# Side-chain replacements in a minibinder against a Colletotrichum cyclin

The starting design was a 77-residue helical minibinder, modelled with its second and third helices against a cyclin from the Colletotrichum acutatum species complex. All structures here were computed, and each reported effect rests on a prediction of the interface rather than a measurement.

Target sequence: MPDMSRFPDGIREMRPDIVRHLQVAHAMLGLLPETLFLSVNIVDRFCCEQSFCGEAYYKLIGCTALWIASKYIEAKGRVPSLKRLMQFIPEGYYRDERFFIRLEMDILTELK

Starting binder: MNFEKLREVSEEIKEKNLEKVKEGKIPFAKIFPGVMKEFEEIKKEVEEEEDEELMELFKELRYSVAHTLFEEYEARQ

Structure prediction before any mutation:
């Protein structure tokens, strides 16, 4: 387990559910284990600095992280389409593709 | 919490975060979590009313505020 003392209280409680969500998405998309590990690392690093925002938001960040990881690890033909990834975004959240692309850009900027 | 108060607090959240968007110094991925956190606090109050129509208004306002902030952010890029 990463050092959970550095995470906001809400994300500590939700992380197991977020990781489980990522595991399901990863399995259904047929991606390499390295892609899952990297996506979890991205979520941990990005969410360490965020206020708690609810499970749905963290799942959204998780799906975005999985897309980032797949582009880094997977061969080009194996990278899931944005439309496929958006199927794992919780109902009721903003689902504009531009929003998803914006999140990816901002996550990469923050982590790099 | 009632319909009028919910509209009022939702507008306050929008205006407050529009100021952050207009400053242009913070990426949207860092603004959005704060907006959702504020709405999560309000959600608890709405849930206490056990009013389905109030909950539906909450969801509409949350989405509308997020949409407004996103469009303003993108317009400034």
């Amino acid at each position: 387990m990463p050092d959970m003392s550095r995470f906001p209280d809400g994300i500590r409680e939700m992380r197991p559910d977020i990781v489980r969500h990522l595991q399901v998405a990863h399995a259904m998309l047929g991606l390499l284990p390295e892609t899952l590990f990297l996506s979890v690392n991205i979520v941990d690093r990005f969410c360490c600095e965020q206020s708690f925002c609810g499970e749905a938001y963290y799942k959204l960040i998780g799906c975005t992280a999985l897309w980032i990881a797949s582009k880094y690890i997977e061969a080009k033909g194996r990278v899931p389409s944005l439309k496929r990834l958006m199927q794992f975004i919780p109902e009721g959240y903003y689902r504009d593709e531009r929003f998803f692309i914006r999140l990816e850009m901002d996550i990469l900027t923050e982590l790099k | 919490m009632n319909f009028e108060k919910l509209r009022e607090v939702s507008e306050e959240i929008k205006e407050k975060n529009l100021e952050k968007v207009k400053e242009g110094k913070i990426p949207f991925a860092k603004i959005f979590p704060g907006v959702m956190k504020e709405f999560e606090e309000i959600k608890k109050e709405v849930e206490e009313e056990e009013d389905e129509e109030l909950m539906e208004l909450f969801k509409e306002l949350r989405y509308s505020v997020a949409h407004t902030l996103f469009e303003e952010y993108e317009a400034r890029q």

On binder helix 2, Phe28, Phe32, Pro33 and Met36 covered a largely hydrophobic target surface that included Cys53, Tyr57, Tyr93 and Phe99. On helix 3, Tyr63, His67 and Phe70 gathered around the target's Tyr94, while Glu71 and Glu74 reached its arginines. Each new design was made from, and compared with, the best one so far, called the reference.

## The aromatic and charged contacts

The first design was Phe28Gln + Glu71Asn. Binder Phe28 had rested against target Phe99 and Arg102, and Glu71 had formed a salt bridge with Arg98, though close to the like-charged Asp96. The pair was predicted to diminish binding. No reliable arrangement of the complex emerged, so losing the ring, the charge or both could have been responsible.

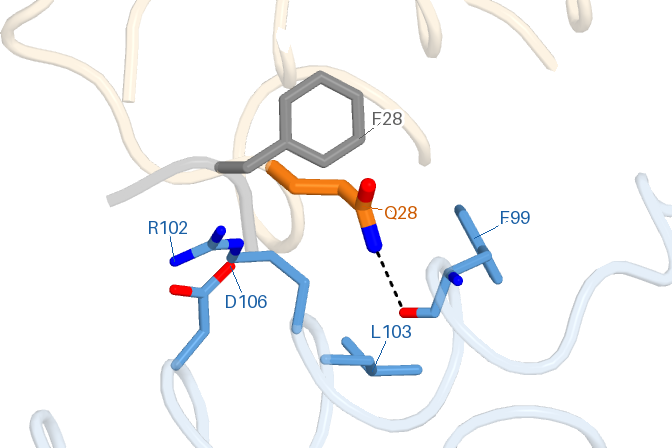
Phe28Gln beside target Phe99, Arg102, Leu103 and Asp106, with the old side chain gray, the new one orange and target residues blue. These views use one predicted model apiece and draw its polar contacts as dashes; some don't hold up in repeat predictions, and the text doesn't count them.

Tyr63Glu + Glu74Leu changed a binder ring that lay against target Tyr94 and an acid that paired with target Arg102. The prediction was for diminished binding, and the binder's placement was again uncertain. Glutamate is a poor substitute for aromatic surface and leucine cannot form a salt bridge, so either replacement could have contributed.

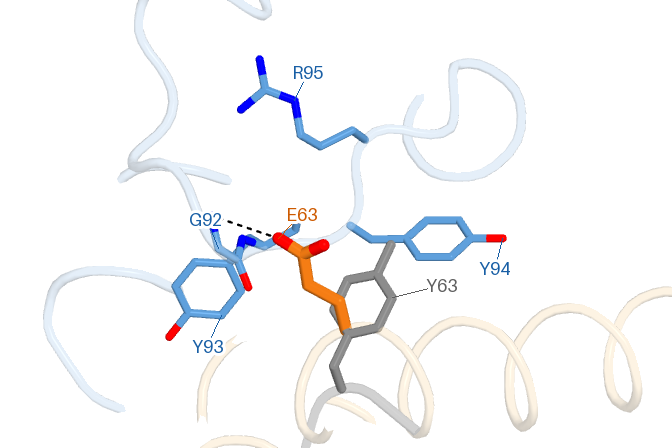
Tyr63Glu near target Gly92, Tyr93, Tyr94 and Arg95.

## The start of helix 2

Pro27Lys altered a binder loop residue that only grazed target Asp106. Predicted binding was essentially unchanged, and the reference stayed. The lysine lay against Asp106 and made a salt bridge with target Glu110, but exposed ion pairs often gain little over contact with water.

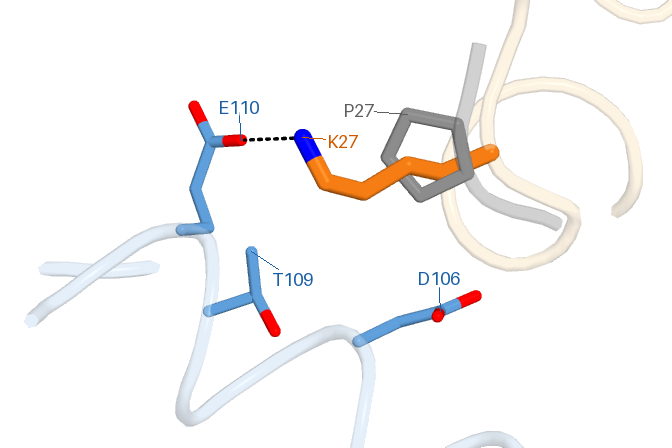
Pro27Lys with target Asp106, Thr109 and Glu110.

Lys30Val removed the binder's existing salt bridge to target Glu110. This too left predicted binding about level, and it was not kept. Valine merely brushed target Gln50, which suggested that the bridge had been dispensable.

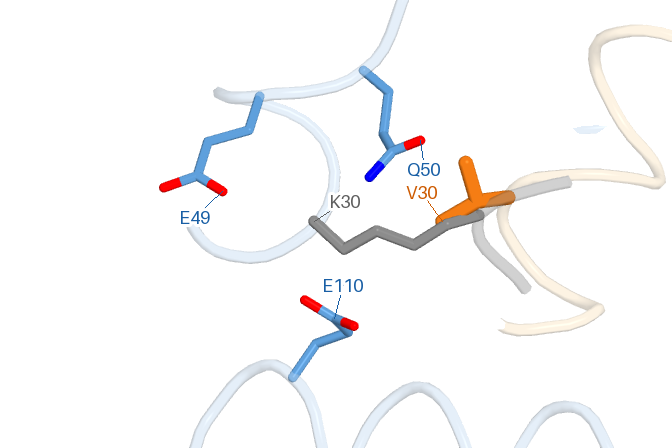
Lys30Val with target Glu49, Gln50 and Glu110.

## Along helices 2 and 3

Glu40Phe put a ring farther along binder helix 2, where the glutamate had made no consistent contact with the target. It was predicted to diminish binding. The complex could not be modelled with confidence, leaving no contacts to explain why.

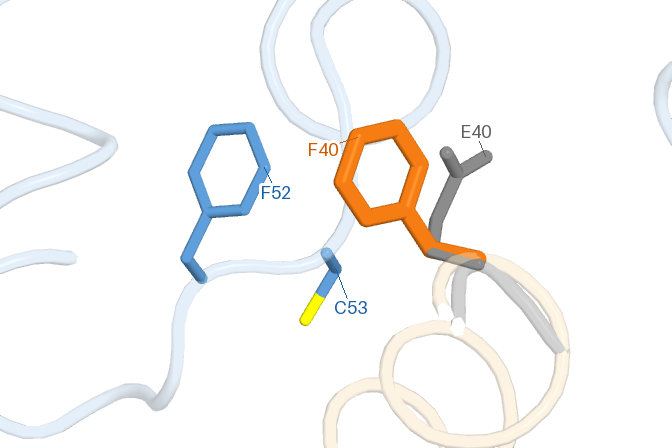
Glu40Phe, laid onto the earlier design's pose, near target Phe52 and Cys53.

Ala66Val enlarged a helix 3 residue that also lacked a regular partner on the target. A large boost in binding was predicted, and this design became the reference. Valine reached target Tyr93 and Phe99, probably filling space that alanine had left between the rings. Helix 2 adjusted as well: binder Phe32 left Tyr93 and gained Leu60 and Leu103, while Met36 took over from Pro33 against Cys53.

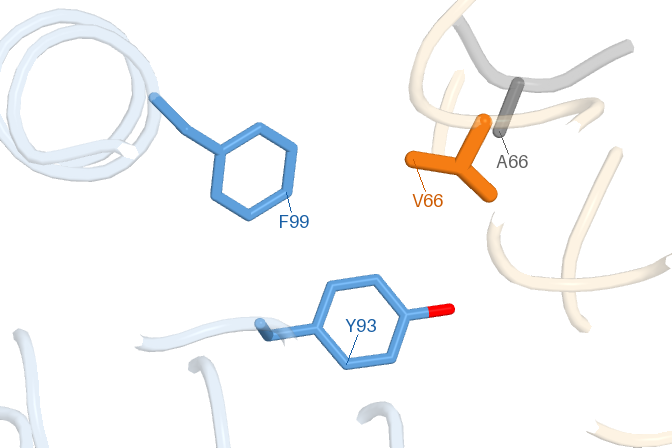
Ala66Val with target Tyr93 and Phe99.

## Helix 2 and the target's Ser51–Gly54 loop

Next came Lys30Gly + Lys37Asn. In the new reference, binder Lys30 still paired with target Glu110, and Lys37 lay along Ser51 and Cys53. Together the replacements were predicted to diminish binding sharply. Gly30 had no lasting contact, Asn37 met target Phe52 instead, and binder Phe32 lost Tyr57 and Leu60. Glycine and asparagine both favor helices less than lysine does, so helix 2 may have been unsettled, though their effects could not be separated.

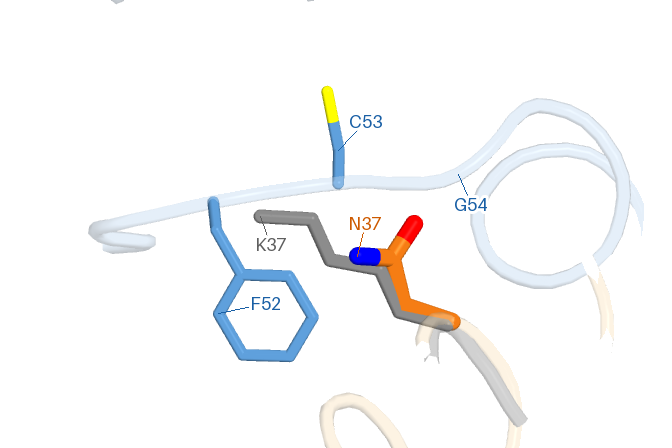
Lys37Asn near target Phe52, Cys53 and Gly54, with the old binder laid onto the new pose.

Lys37Met + Glu40Phe changed the same lysine along with binder Glu40, which in this reference rested on target Phe52 and Gly54. Predicted binding was greatly diminished, and no trustworthy pose was found. The phenylalanine was a suspect, given its earlier result alone, but methionine could not be cleared.

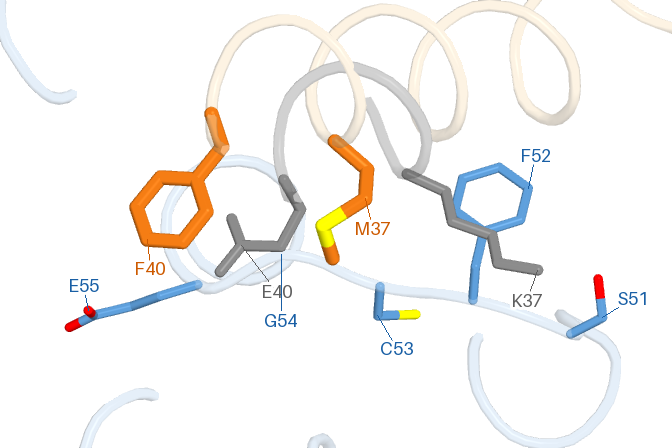
Lys37Met + Glu40Phe along the target stretch from Ser51 to Glu55.

Glu40Asp kept the charge but shortened the side chain lying on target Phe52 and Gly54. Even this was predicted to diminish binding by a large margin. Aspartate lost Phe52 and hardly reached Gly54, while binder Met36 lost Cys53 and Tyr57, and Phe32 lost Leu103. Charge alone was evidently not enough, and glutamate's particular length and shape probably suited this loop.

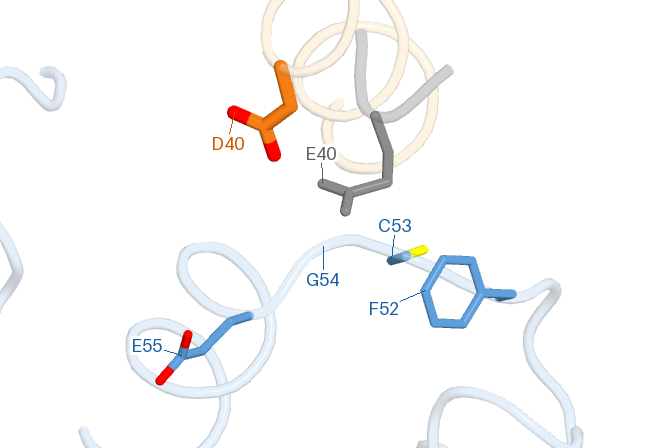
Glu40Asp with target Phe52, Cys53, Gly54 and Glu55.

Met36Phe placed a ring where the binder's methionine had touched target Cys53, Ala56 and Tyr57. It was predicted to boost binding and was carried into the reference. Phe36 kept Ala56 and Tyr57 and extended to Leu60 and Phe99, so a broad, rigid side chain appeared to fill this hydrophobic patch better. Binder Phe28 also gained target Leu103, and Lys43 formed a salt bridge with Glu55. The links from binder Ala29 to Asp106 largely faded, and the Lys30 bridge to Glu110 disappeared.

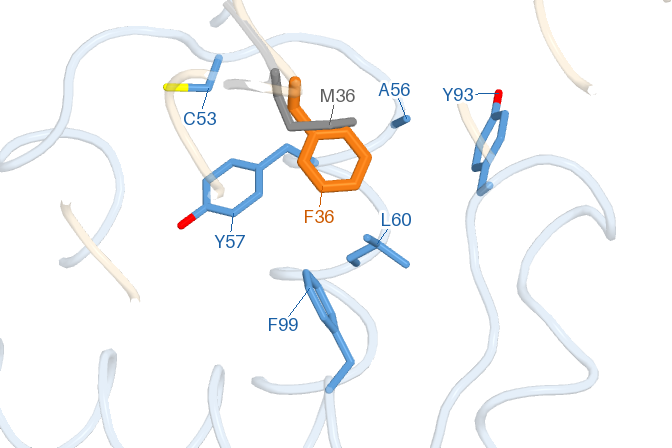
Met36Phe among target Cys53, Ala56, Tyr57, Leu60, Tyr93 and Phe99.

Lys37Arg replaced a binder lysine that now lay against target Cys53 and shared a backbone hydrogen bond with it. The exchange made no appreciable difference to predicted binding, so lysine stayed. Arginine kept the contact with Cys53, though not the hydrogen bond, suggesting that either long, basic side chain could serve.

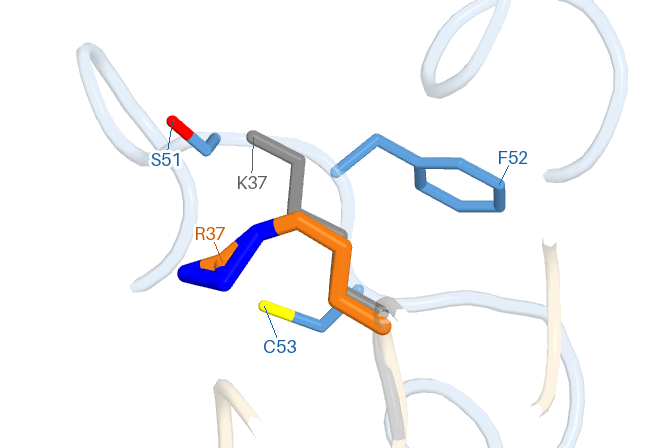
Lys37Arg with target Ser51, Phe52 and Cys53.

## The first turns of helix 2

Ala29Ser + Lys30Val changed binder positions at the rim, where Ala29 only skimmed target Asp106 and Lys30 no longer had a stable partner. The pair was predicted to boost binding and became the reference. The contacts did not explain this, since Ser29 still only skimmed Asp106 and Val30 stayed clear of the target. Lys30Val had been neutral alone, but in a different background, so the gain could not be assigned to serine.

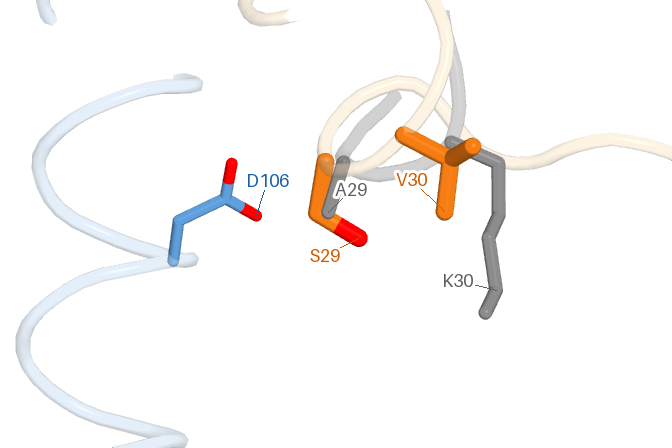
Ala29Ser + Lys30Val near target Asp106.

Phe3Lys + Pro33Gly combined a binder helix 1 position outside the interface with a proline that sat against target Tyr57. The calculation pointed to diminished binding. Lys3 remained out of contact, and Gly33 only lightly touched Cys53 and Tyr57. Binder Ser29 gained hydrogen bonds to target Asp106, but Phe36 lost Phe99.

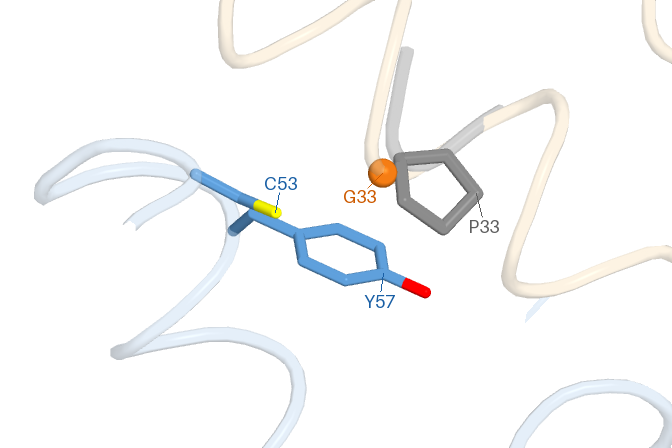
Pro33Gly, from the paired design, with target Cys53 and Tyr57.

Pro33Gly was then made alone, again removing the ring that met target Tyr57. It was likewise predicted to diminish binding, so Phe3Lys was not needed to account for the previous result. Glycine again made only glancing contact, and Phe36 again lost Phe99 while Ser29 gained hydrogen bonds. Proline's compact, rigid ring probably helped to position helix 2 in a way those bonds could not replace.

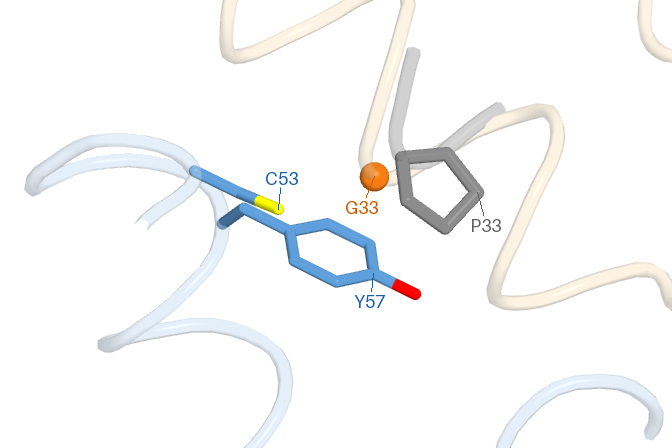
Pro33Gly alone, with target Cys53 and Tyr57.

Pro33Met + Lys37Val changed the binder residues resting on target Tyr57 and Cys53, respectively. Binding was predicted to diminish steeply. Met33 kept Tyr57 and spread to Gln50 and Phe52, Val37 moved to Phe52, and binder Phe36 once more lost Phe99. The added contacts at the edge may have come at the expense of the central fit, though neither replacement was isolated.

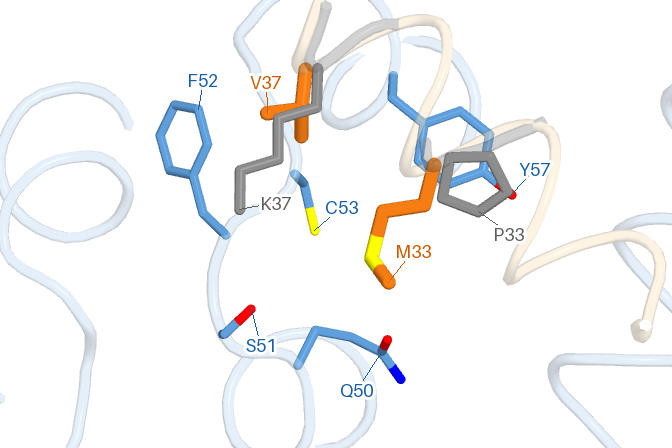
Pro33Met + Lys37Val with target Gln50, Ser51, Phe52, Cys53 and Tyr57.

## The flanks of the hydrophobic patch

In Phe28Lys + Glu40Met, the binder gave up a ring touching target Phe99, Arg102, Leu103 and Asp106, and an acid lying on Phe52 and Gly54. This was predicted to diminish binding severely, and the model found no dependable placement. Lysine would plausibly be unwelcome beside Arg102 and the hydrophobic residues, but other replacements of Glu40 had fared poorly on their own, so the cause remained open.

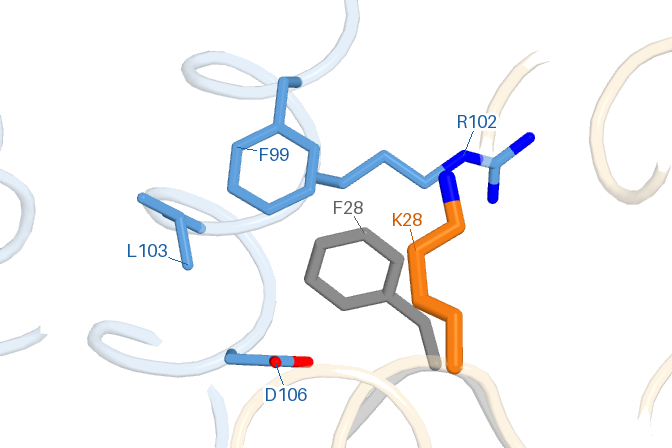
Phe28Lys, laid onto the earlier design's pose, with target Phe99, Arg102, Leu103 and Asp106.

Lys37Ile + Glu71Phe replaced the binder residue against target Cys53 and the one paired with Arg98 near Asp96. Diminished binding was predicted. Ile37 kept Cys53, but Phe71 scarcely touched Arg98, and binder Phe36 lost Phe99. The missing salt bridge may have outweighed any relief from Asp96, although isoleucine could also have shifted helix 2.

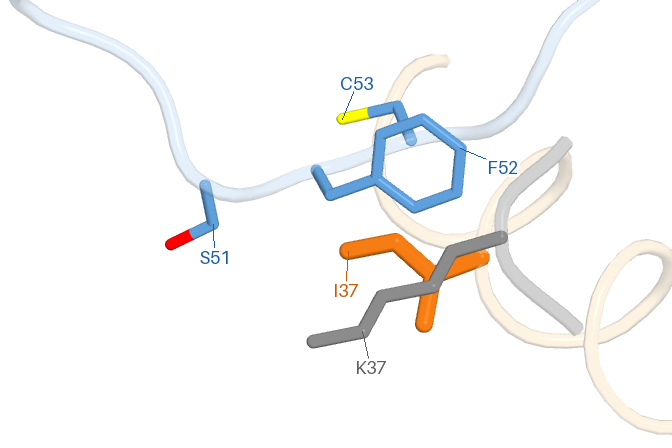
Lys37Ile with target Ser51, Phe52 and Cys53.

## What this cyclin surface wants from a binder

The best design carried Ala29Ser + Lys30Val + Met36Phe + Ala66Val. It had a confidently modelled interface, and its predicted binding was greatly boosted over the start.

Final binder: MNFEKLREVSEEIKEKNLEKVKEGKIPFSVIFPGVFKEFEEIKKEVEEEEDEELMELFKELRYSVVHTLFEEYEARQ

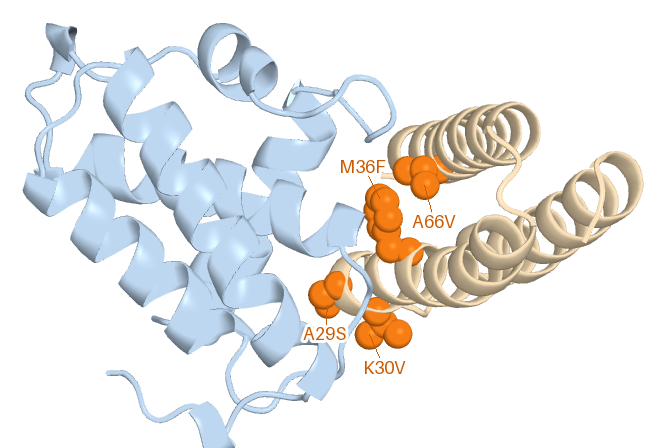
The whole final complex, with the target pale blue, the binder pale orange and side chains that differ from the start as orange spheres.

The predictions favored close hydrophobic packing at the center. The clearest evidence was for phenylalanine at binder position 36, against target Ala56, Tyr57, Leu60 and Phe99, and for valine at 66, which first met Tyr93 and Phe99 and ended up beside Tyr94. Binder Phe28, Phe32 and Phe70 also surrounded Phe99, while Tyr63 and His67 met Tyr94. These aromatic residues look worth keeping, although none was replaced alone.

Around that center, the predictions favored proline at binder position 33 against target Tyr57, glutamate at 40 against Phe52 and Gly54, and lysine or arginine at 37 beside Cys53. Acids at 71 and 74 complemented target Arg98 and Arg102, with support only from paired replacements. Ser29 and Val30 were favored together for reasons that remained unclear.

The predictions argued against glycine at binder position 33, against aspartate or phenylalanine at 40, and against the combinations that removed Phe28, Tyr63 or the helix 3 salt bridges. They gave little reason to pursue a salt bridge to target Glu110, or extra hydrogen bonds to Asp106 when binder Phe36 lost its hold on Phe99 in exchange.